# Antibody Fv variants against bacteriophage lambda head decoration protein D

The starting design was an antibody Fv modelled with both chains against bacteriophage lambda head decoration protein D.

Target sequence: MNIPGLTVAKTAEGEVKPRVIVCHGGEDGLAKQAIDGSALLIGVSTIVGGGDGEVFDVIRSGLAPVFYSETIAIGDPITANADGRAKKAMSGDFIIGYAEVVGDADELGTIWIAPSKQA

Starting design: VH: QVQLVQSGAEVKKPGASVKVSCKASGYTSTIYINNWVRQAPGQGLEWMGELFALNGMAYYDEKFQGRVTMTRDTSISTAYMELSRLRSDDTAVYYCARPKQGGGGSLAYWGQGTTVTVSS VL: DIQMTQSPSFLSASVGDRVTITCRASQSIRTFLAWYQQKPEKAPKRLIYKASNLQSGVPSRFSGSGSGTEFTLTISSLQPEDFATYYCQQSYSGPYTFGQGTKLEIK

Backbone model:
Amino acid sequence: MNIPGLTVAKTAEGEVKPRVIVCHGGEDGLAKQAIDGSALLIGVSTIVGGGDGEVFDVIRSGLAPVFYSETIAIGDPITANADGRAKKAMSGDFIIGYAEVVGDADELGTIWIAPSKQA
Amino acid sequence: QVQLVQSGAEVKKPGASVKVSCKASGYTSTIYINNWVRQAPGQGLEWMGELFALNGMAYYDEKFQGRVTMTRDTSISTAYMELSRLRSDDTAVYYCARPKQGGGGSLAYWGQGTTVTVSS
Amino acid sequence: DIQMTQSPSFLSASVGDRVTITCRASQSIRTFLAWYQQKPEKAPKRLIYKASNLQSGVPSRFSGSGSGTEFTLTISSLQPEDFATYYCQQSYSGPYTFGQGTKLEIK
């Protein structure tokens, strides 16, 4: 029997695309697609994402599939690009976690969710 | 060489359940997503759902929600799809399929198919 | 759900012809589009992934193009072994829907 990772429901503030990085929205219970690493990153959307105002699931812990926006190597610290896809974090970015697999832009990769901040 | 080998054909009565297995061999460690696709006689391909094996999360097409369960046993590299409350229109070939790294989530590897016949 | 519409549904052509099959998505799927070939009594075989990338081992007469909502599969010079049904599939947003298929028959 598998034990699922932590997944919580949020209400989308604007469209949240499938398999992208998510941050907090402006009110309790809201979440939105991340557009960079300037604010706390809270998880990854699922295979469906969420339309504006819809309830959708956010993966908050464990390993999560995520779309890559550039070439990423195993162990790279991960933040969001402008479309919420994974990119290598730069100094000062909030990070959602670390790459579990290598991949190129527009590939489905996997990250280990471990929120922190890139030094 | 990646191979997906499915369990054999099944004949079931309406109202029963069927559980199809899909054993993987070869190198597949970088993509942990198992898909199931079915095809009724003379019809097109129909995506049923996926399982992300590492966290156990499954997503099912709404057509099958409440009747389908996708699971896996990592100790024997085997994925399962169980469909309950079978009807005659569930007669189909059931395929397991997996993506390959670099394919954008598209299905690079396919099992040979399992014919499930539902008849009274 | 993202609907995938193929055209034509049925195509009859001669060996040596150039064949084009189109696939339209009901909303943008960027380049997350694959093409599959299925011969009778066989599992589908991936031909093209990410709209335009040729699967290893697939003859170079097959090519794919498109992005966003419109995609094409082209066979530049049809061969007898290309008699099959062809499907597109999007892998952008679940459910990962297939097109209805295009049955290609040799005249």
């Amino acid at each position: 029997m598998n034990i699922p990772g932590l997944t919580v429901a949020k209400t989308a503030e604007g469209e949240v695309k499938p398999r992208v990085i998510v941050c907090h929205g402006g009110e309790d219970g809201l979440a939105k697609q991340a557009i960079d690493g300037s604010a706390l990153l809270i998880g990854v959307s699922t295979i469906v994402g969420g339309g504006d105002g819809e309830v959708f699931d956010v993966i908050r812990s464990g390993l999560a599939p995520v779309f890559y926006s550039e070439t990423i190597a195993i162990g790279d610290p991960i933040t969001a690009n402008a479309d919420g896809r994974a990119k290598k974090a730069m100094s000062g970015d909030f990070i959602i976690g670390y790459a579990e697999v290598v991949g190129d832009a527009d590939e489905l990769g996997t990250i280990w969710i471990a929120p922190s901040k890139q030094a | 060489q990646v191979q997906l080998v499915q369990s054999g054909a099944e004949v079931k009565k309406p109202g029963a359940s069927v559980k199809v297995s899909c054993k993987a061999s070869g190198y597949t460690s970088t993509i942990y997503i198992n898909n199931w696709v079915r095809q009724a006689p003379g019809q097109g391909l129909e995506w049923m759902g996926e399982l992300f094996a590492l966290n156990g999360m499954a997503y099912y097409d709404e057509k099958f929600q409440g009747r389908v369960t996708m699971t896996r046993d990592t100790s024997i590299s085997t994925a399962y799809m169980e469909l309950s409350r079978l009807r005659s229109d569930d007669t189909a070939v059931y395929y397991c399929a997996r993506p390959k790294q670099g394919g954008g989530g598209s299905l690079a590897y396919w099992g040979q198919g399992t014919t499930v016949t539902v008849s009274s | 759900d993202i609907q995938m519409t193929q055209s034509p549904s049925f195509l009859s052509a001669s060996v040596g012809d150039r064949v084009t099959i189109t696939c339209r998505a009901s909303q943008s799927i960027r380049t997350f589009l694959a093409w599959y070939q299925q011969k009778p009594e066989k599992a589908p075989k991936r031909l093209i992934y990410k709209a335009s990338n040729l699967q290893s081992g697939v003859p170079s007469r097959f090519s794919g193009s498109g992005s966003g909502t419109e995609f094409t599969l082209t066979i530049s010079s049809l061969q007898p072994e290309d008699f099959a049904t062809y499907y597109c599939q999007q892998s952008y947003s679940g459910p990962y829907t297939f097109g209805q298929g295009t049955k290609l028959e040799i005249k």

All structures and binding effects were computed, and none was measured. Numbering is sequential along each chain.

Heavy-chain Glu50 and light-chain Tyr96 held target Arg19 and, with heavy-chain Trp47 and Tyr59, surrounded target Ile47. Heavy-chain Phe52 and Leu54 lay against the target strand carrying Leu63, while light-chain CDR1 reached target Phe67, Arg85 and Asp106. Each mutant was made from and compared with the reference, meaning the best design up to that point.

1. The predicted effect of leucine in place of light-chain Gly94 was severely detrimental. This CDR3 glycine had made a backbone-to-backbone hydrogen bond with target Ile47, and the mutant could not be placed reliably on the target. So close an approach may leave little room for a side chain.

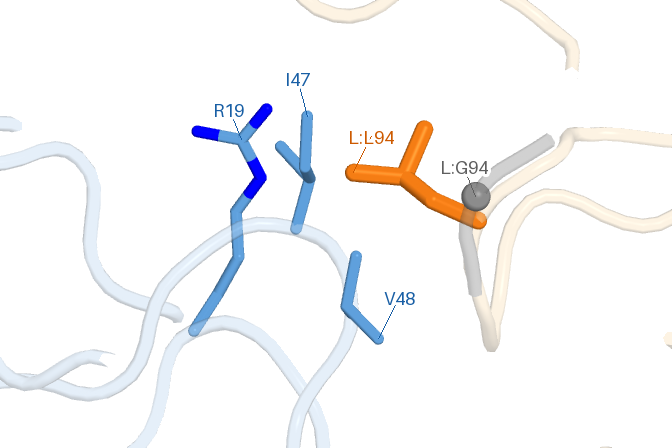
Leucine (orange) in place of light-chain Gly94 (gray), with target Arg19, Ile47 and Val48 in blue. The close-ups each come from a single predicted structure, whose polar contacts are dashed; the text counts only contacts that most of the models share.

2. Glutamate in place of heavy-chain Met57, with threonine in place of heavy-chain Gly102, was predicted to be strongly affinity-reducing. The CDR2 methionine had rested on target Ile59, while the CDR3 glycine only grazed target Glu107. No dependable complex emerged. Trading a hydrophobic contact for a charge may have hurt, but neither swap was tested alone.

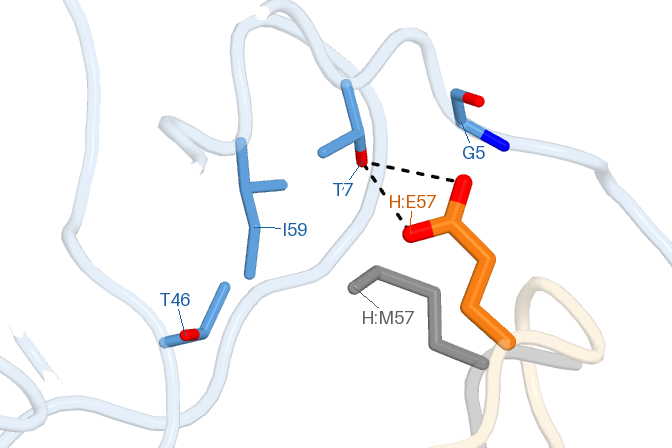
Glutamate in place of heavy-chain Met57, with target Gly5, Thr7, Thr46 and Ile59.

3. Introducing valine in place of heavy-chain Ala53 and arginine in place of light-chain Tyr92 gave a steep decline in predicted binding. The alanine had brushed target Asn2, and the tyrosine had lain against target Pro18. The mutant's position was uncertain. Aromatic rings pair well with proline, so losing that contact is one possible cause, though the valine could also have contributed.

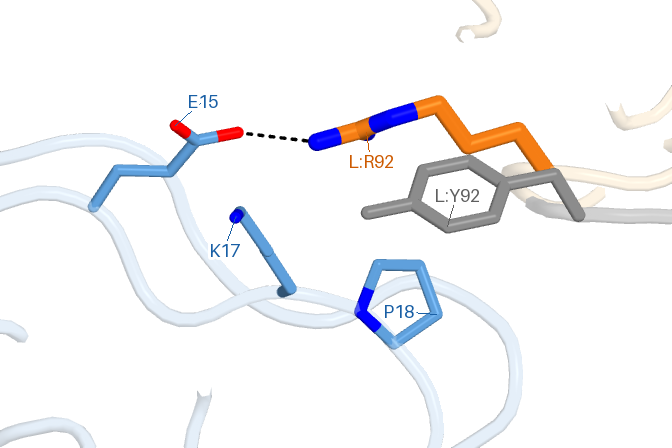
Arginine in place of light-chain Tyr92, with target Glu15, Lys17 and Pro18.

4. With tryptophan in place of heavy-chain Ile33, modelled binding was much weaker. This CDR1 isoleucine had been just within reach of target Arg19, Pro65 and Leu108. The mutant had no convincing fit, suggesting that the gap was too small for an indole ring.

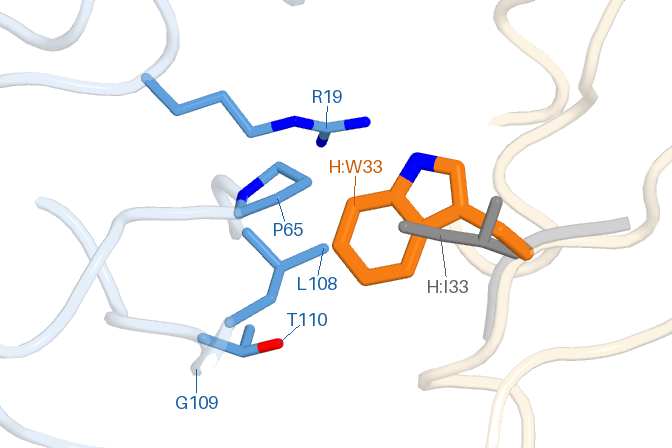
Tryptophan in place of heavy-chain Ile33, overlaid on the reference pose, with target Arg19, Pro65 and Leu108.

5. The binder with tyrosine in place of heavy-chain Phe52 roughly matched the reference in predicted affinity. The ring kept target Leu63 and Pro65 and added Ala64, and the backbone of heavy-chain Met70 gained a hydrogen bond to target Asn2. These additions brought no clear benefit, so the shared aromatic ring probably did the work. Phenylalanine was retained.

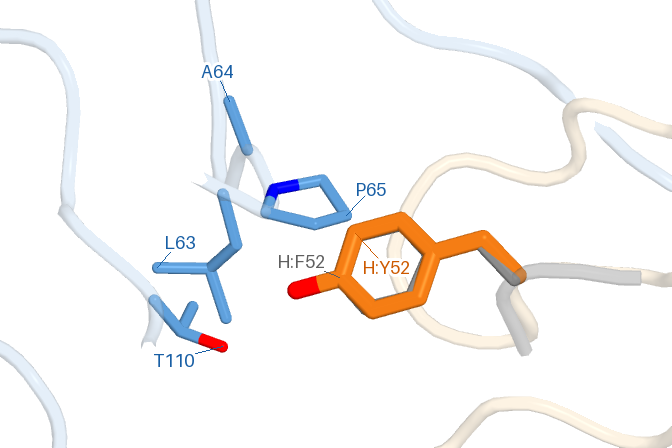
Tyrosine in place of heavy-chain Phe52, with target Leu63, Ala64 and Pro65.

6. With lysine in place of light-chain Tyr96, computed affinity decreased sharply. The CDR3 tyrosine had hydrogen-bonded to target Arg19 and pressed against target Ile47. The mutant gave no trustworthy structure, but lysine would be expected to give up the ring's packing and bring a positive charge toward the arginine.

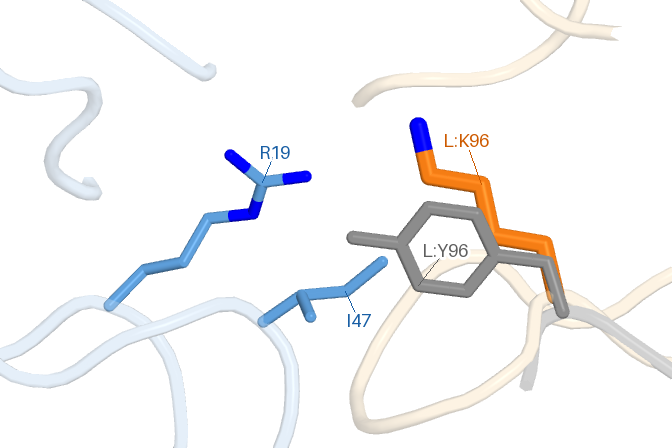
Lysine in place of light-chain Tyr96, overlaid on the reference pose, with target Arg19 and Ile47.

7. The expected effect of threonine in place of heavy-chain Glu50 was highly detrimental. The glutamate had formed a salt bridge with target Arg19 and also contacted target Ile47. Short, neutral threonine cannot supply that charge pairing, which may explain why no reliable binding mode was found.

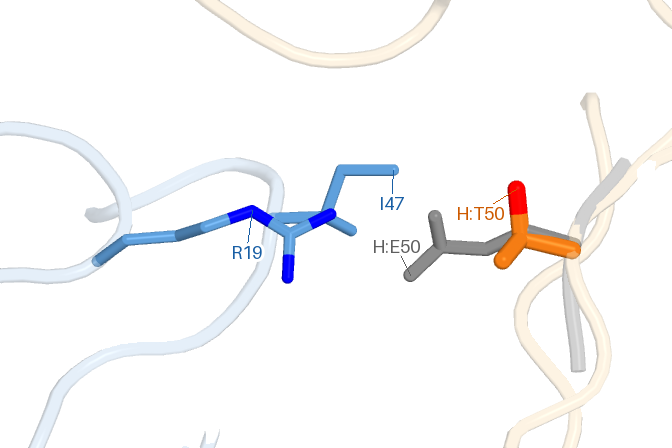
Threonine in place of heavy-chain Glu50, overlaid on the reference pose, with target Arg19 and Ile47.

8. Glutamate in place of light-chain Arg30 was predicted to be affinity-enhancing. The arginine had made a salt bridge with target Asp106 but also lay against the like-charged target Arg85. Glutamate instead formed salt bridges with target Lys17 and Arg85, apparently turning repulsion into attraction. This mutant replaced the starting design as the reference.

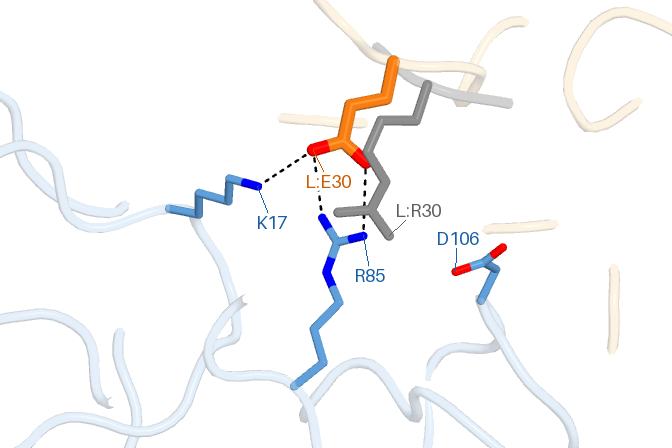
Glutamate in place of light-chain Arg30, with target Lys17, Arg85 and Asp106.

9. Introducing arginine in place of heavy-chain Tyr59 and phenylalanine in place of light-chain Ser93 brought a large decline in modelled binding. The tyrosine had covered target Ile47 and Val48, and the serine had skimmed those residues and target Pro18. The new arrangement was unresolved. Either charge or added bulk beside this hydrophobic loop could have been responsible.

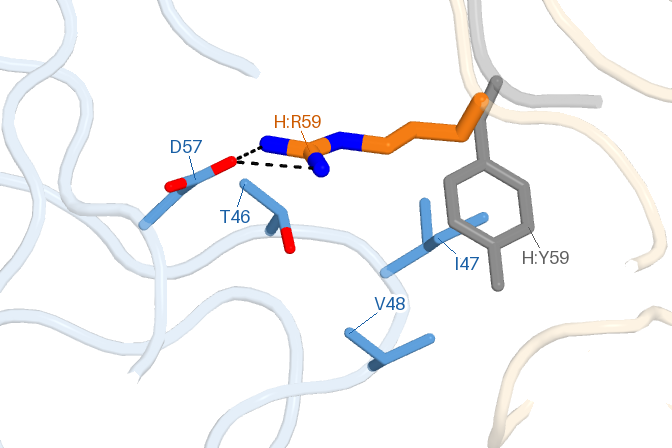
Arginine in place of heavy-chain Tyr59, with target Thr46, Ile47, Val48 and Asp57.

10. With lysine in place of heavy-chain Thr30 and valine in place of heavy-chain Tyr59, predicted binding was weaker. The first swap merely shifted a glancing contact from target Val101 to Val102. The second kept target Ile47 but lost Val48. Reduced coverage of that loop seemed the likelier cause, although the swaps were not separated.

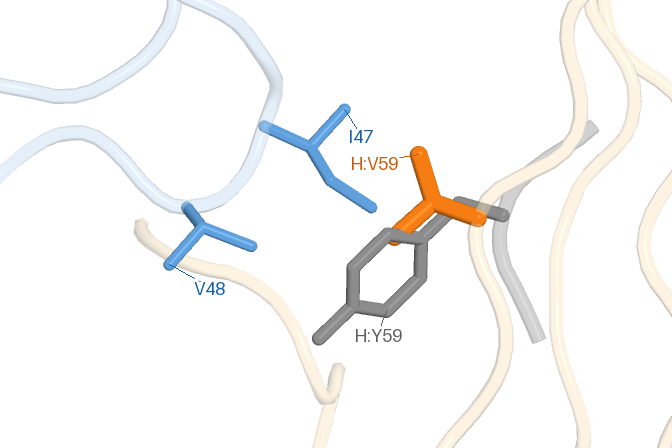
Valine in place of heavy-chain Tyr59, with target Ile47 and Val48.

11. The binder with methionine in place of light-chain Gly94 was predicted to underperform the reference by a wide margin. As with leucine, it could not be positioned with confidence. That branched and flexible side chains both fared badly suggested that the backbone bond to target Ile47 depends on glycine's small size or conformational freedom.

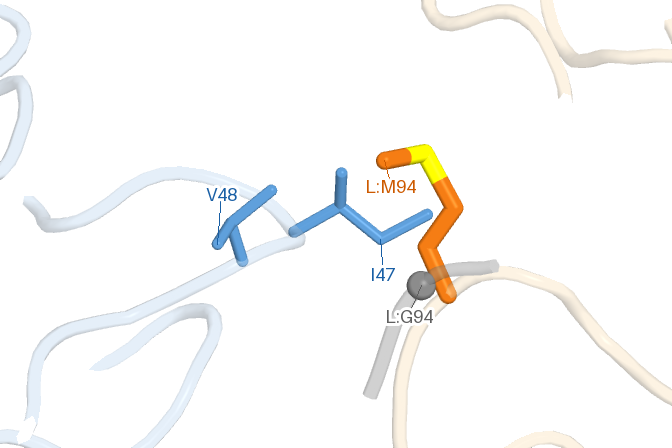
Methionine in place of light-chain Gly94, with target Ile47 and Val48.

12. With methionine in place of light-chain Glu30, expected affinity decreased greatly. Methionine still leaned on target Arg85, but the salt bridges to it and to target Lys17 were gone. Glutamate's advantage therefore seemed to come from its negative charge, beyond simple removal of the original arginine.

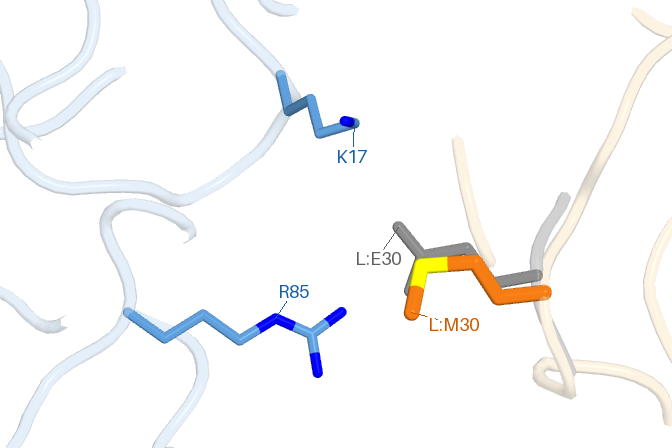
Methionine in place of light-chain Glu30, with target Lys17 and Arg85.

13. The computed effect of aspartate in place of heavy-chain Ile33 was detrimental. Isoleucine had lightly touched target Arg19 and Leu108, whereas aspartate held no lasting contact, even with the arginine. Heavy-chain Trp47 also lost target Ile47, and light-chain Glu30 lost its bridge to target Lys17. Taken with the tryptophan mutant, this suggested a preference for a medium-sized hydrophobic residue.

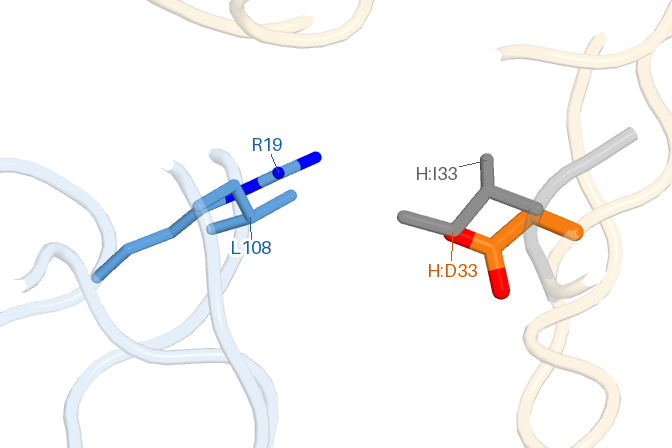
Aspartate in place of heavy-chain Ile33, with target Arg19 and Leu108.

14. Arginine in place of heavy-chain Tyr59, with threonine in place of light-chain Ser93, was computed to be strongly affinity-reducing. The contacts with target Ile47 and Val48 gave way to an ill-defined complex. A similar outcome with a much milder partner swap pointed toward the arginine, without isolating it.

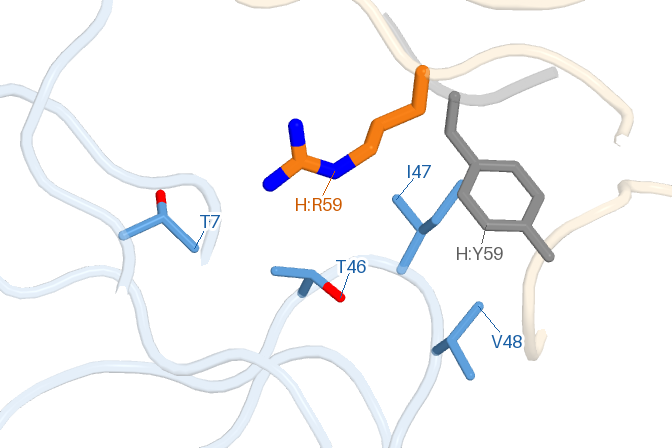
Arginine in place of heavy-chain Tyr59, with target Thr7, Thr46, Ile47 and Val48.

15. Introducing alanine in place of heavy-chain Leu54 gave a large improvement in predicted binding. This CDR2 position's contact with target Leu63 became marginal, while heavy-chain Ile31 gained packing against target Val101 and Thr110, and light-chain Lys50 against target Asp106. Heavy-chain Asn55 and Gln101 lost their hydrogen bonds to the target backbone, and heavy-chain Met57 left target Ile59. The smaller residue may have let the Fv settle differently, though this exchange of contacts did not clearly explain so large a gain. The mutant became the reference.

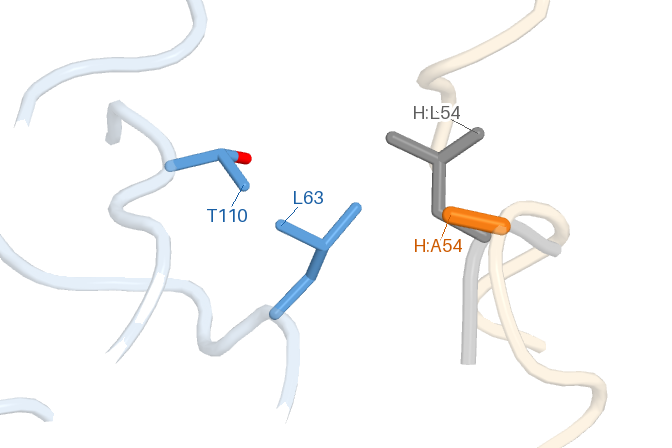
Alanine in place of heavy-chain Leu54, with target Leu63 and Thr110.

16. With proline in place of heavy-chain Gly105 and isoleucine in place of light-chain Phe32, modelled binding was stronger. The CDR3 glycine had made no consistent contact, whereas proline nestled against target Phe67 and Leu108. Isoleucine kept the phenylalanine's contact with target Phe67 but not with Arg85. The backbone of heavy-chain Gly56 gained a hydrogen bond to target Asn2, and light-chain Lys50 reached target Glu107. Fuller hydrophobic coverage may have helped, but the gain belonged to the pair, and both swaps were carried forward.

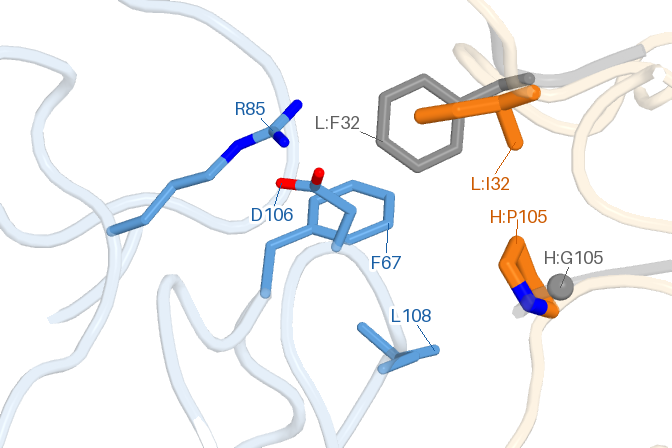
Proline in place of heavy-chain Gly105 and isoleucine in place of light-chain Phe32, with target Phe67, Arg85, Asp106 and Leu108.

Mutant 16 ranked highest in the series, combining heavy-chain Ala54 and Pro105 with light-chain Glu30 and Ile32. Its interface was modelled with confidence, and its predicted binding was far better than that of the starting design.

Final design: VH: QVQLVQSGAEVKKPGASVKVSCKASGYTSTIYINNWVRQAPGQGLEWMGELFAANGMAYYDEKFQGRVTMTRDTSISTAYMELSRLRSDDTAVYYCARPKQGGGPSLAYWGQGTTVTVSS VL: DIQMTQSPSFLSASVGDRVTITCRASQSIETILAWYQQKPEKAPKRLIYKASNLQSGVPSRFSGSGSGTEFTLTISSLQPEDFATYYCQQSYSGPYTFGQGTKLEIK

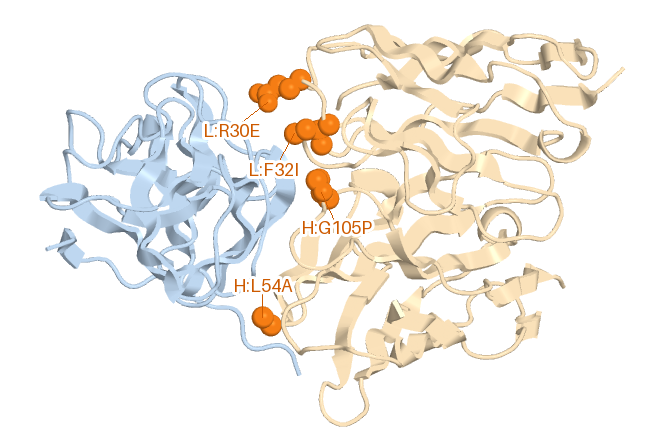
The whole final complex, with the target pale blue, the binder pale orange and side chains that differ from the start as orange spheres.

Around target Arg19 and the Ile47–Val48 loop, the predictions favored an acid surrounded by aromatic rings: heavy-chain Glu50, Trp47 and Tyr59 with light-chain Tyr96, plus light-chain Gly94 for the backbone hydrogen bond. They favored another acid at light-chain position 30, facing target Lys17 and Arg85. Along target Leu63 and Pro65, they accepted phenylalanine or tyrosine at heavy-chain position 52 and preferred the small heavy-chain Ala54 and medium-sized Ile33. Near target Phe67, they favored compact hydrophobic residues at heavy-chain 105 and light-chain 32, tested only together.

The predictions disfavored bulk at light-chain 94, lysine at light-chain 96, tryptophan or aspartate at heavy-chain 33, and the loss of either acid. On the weaker evidence of paired swaps, they also favored keeping heavy-chain Tyr59 over arginine or valine, and keeping the ring of light-chain Tyr92 against target Pro18.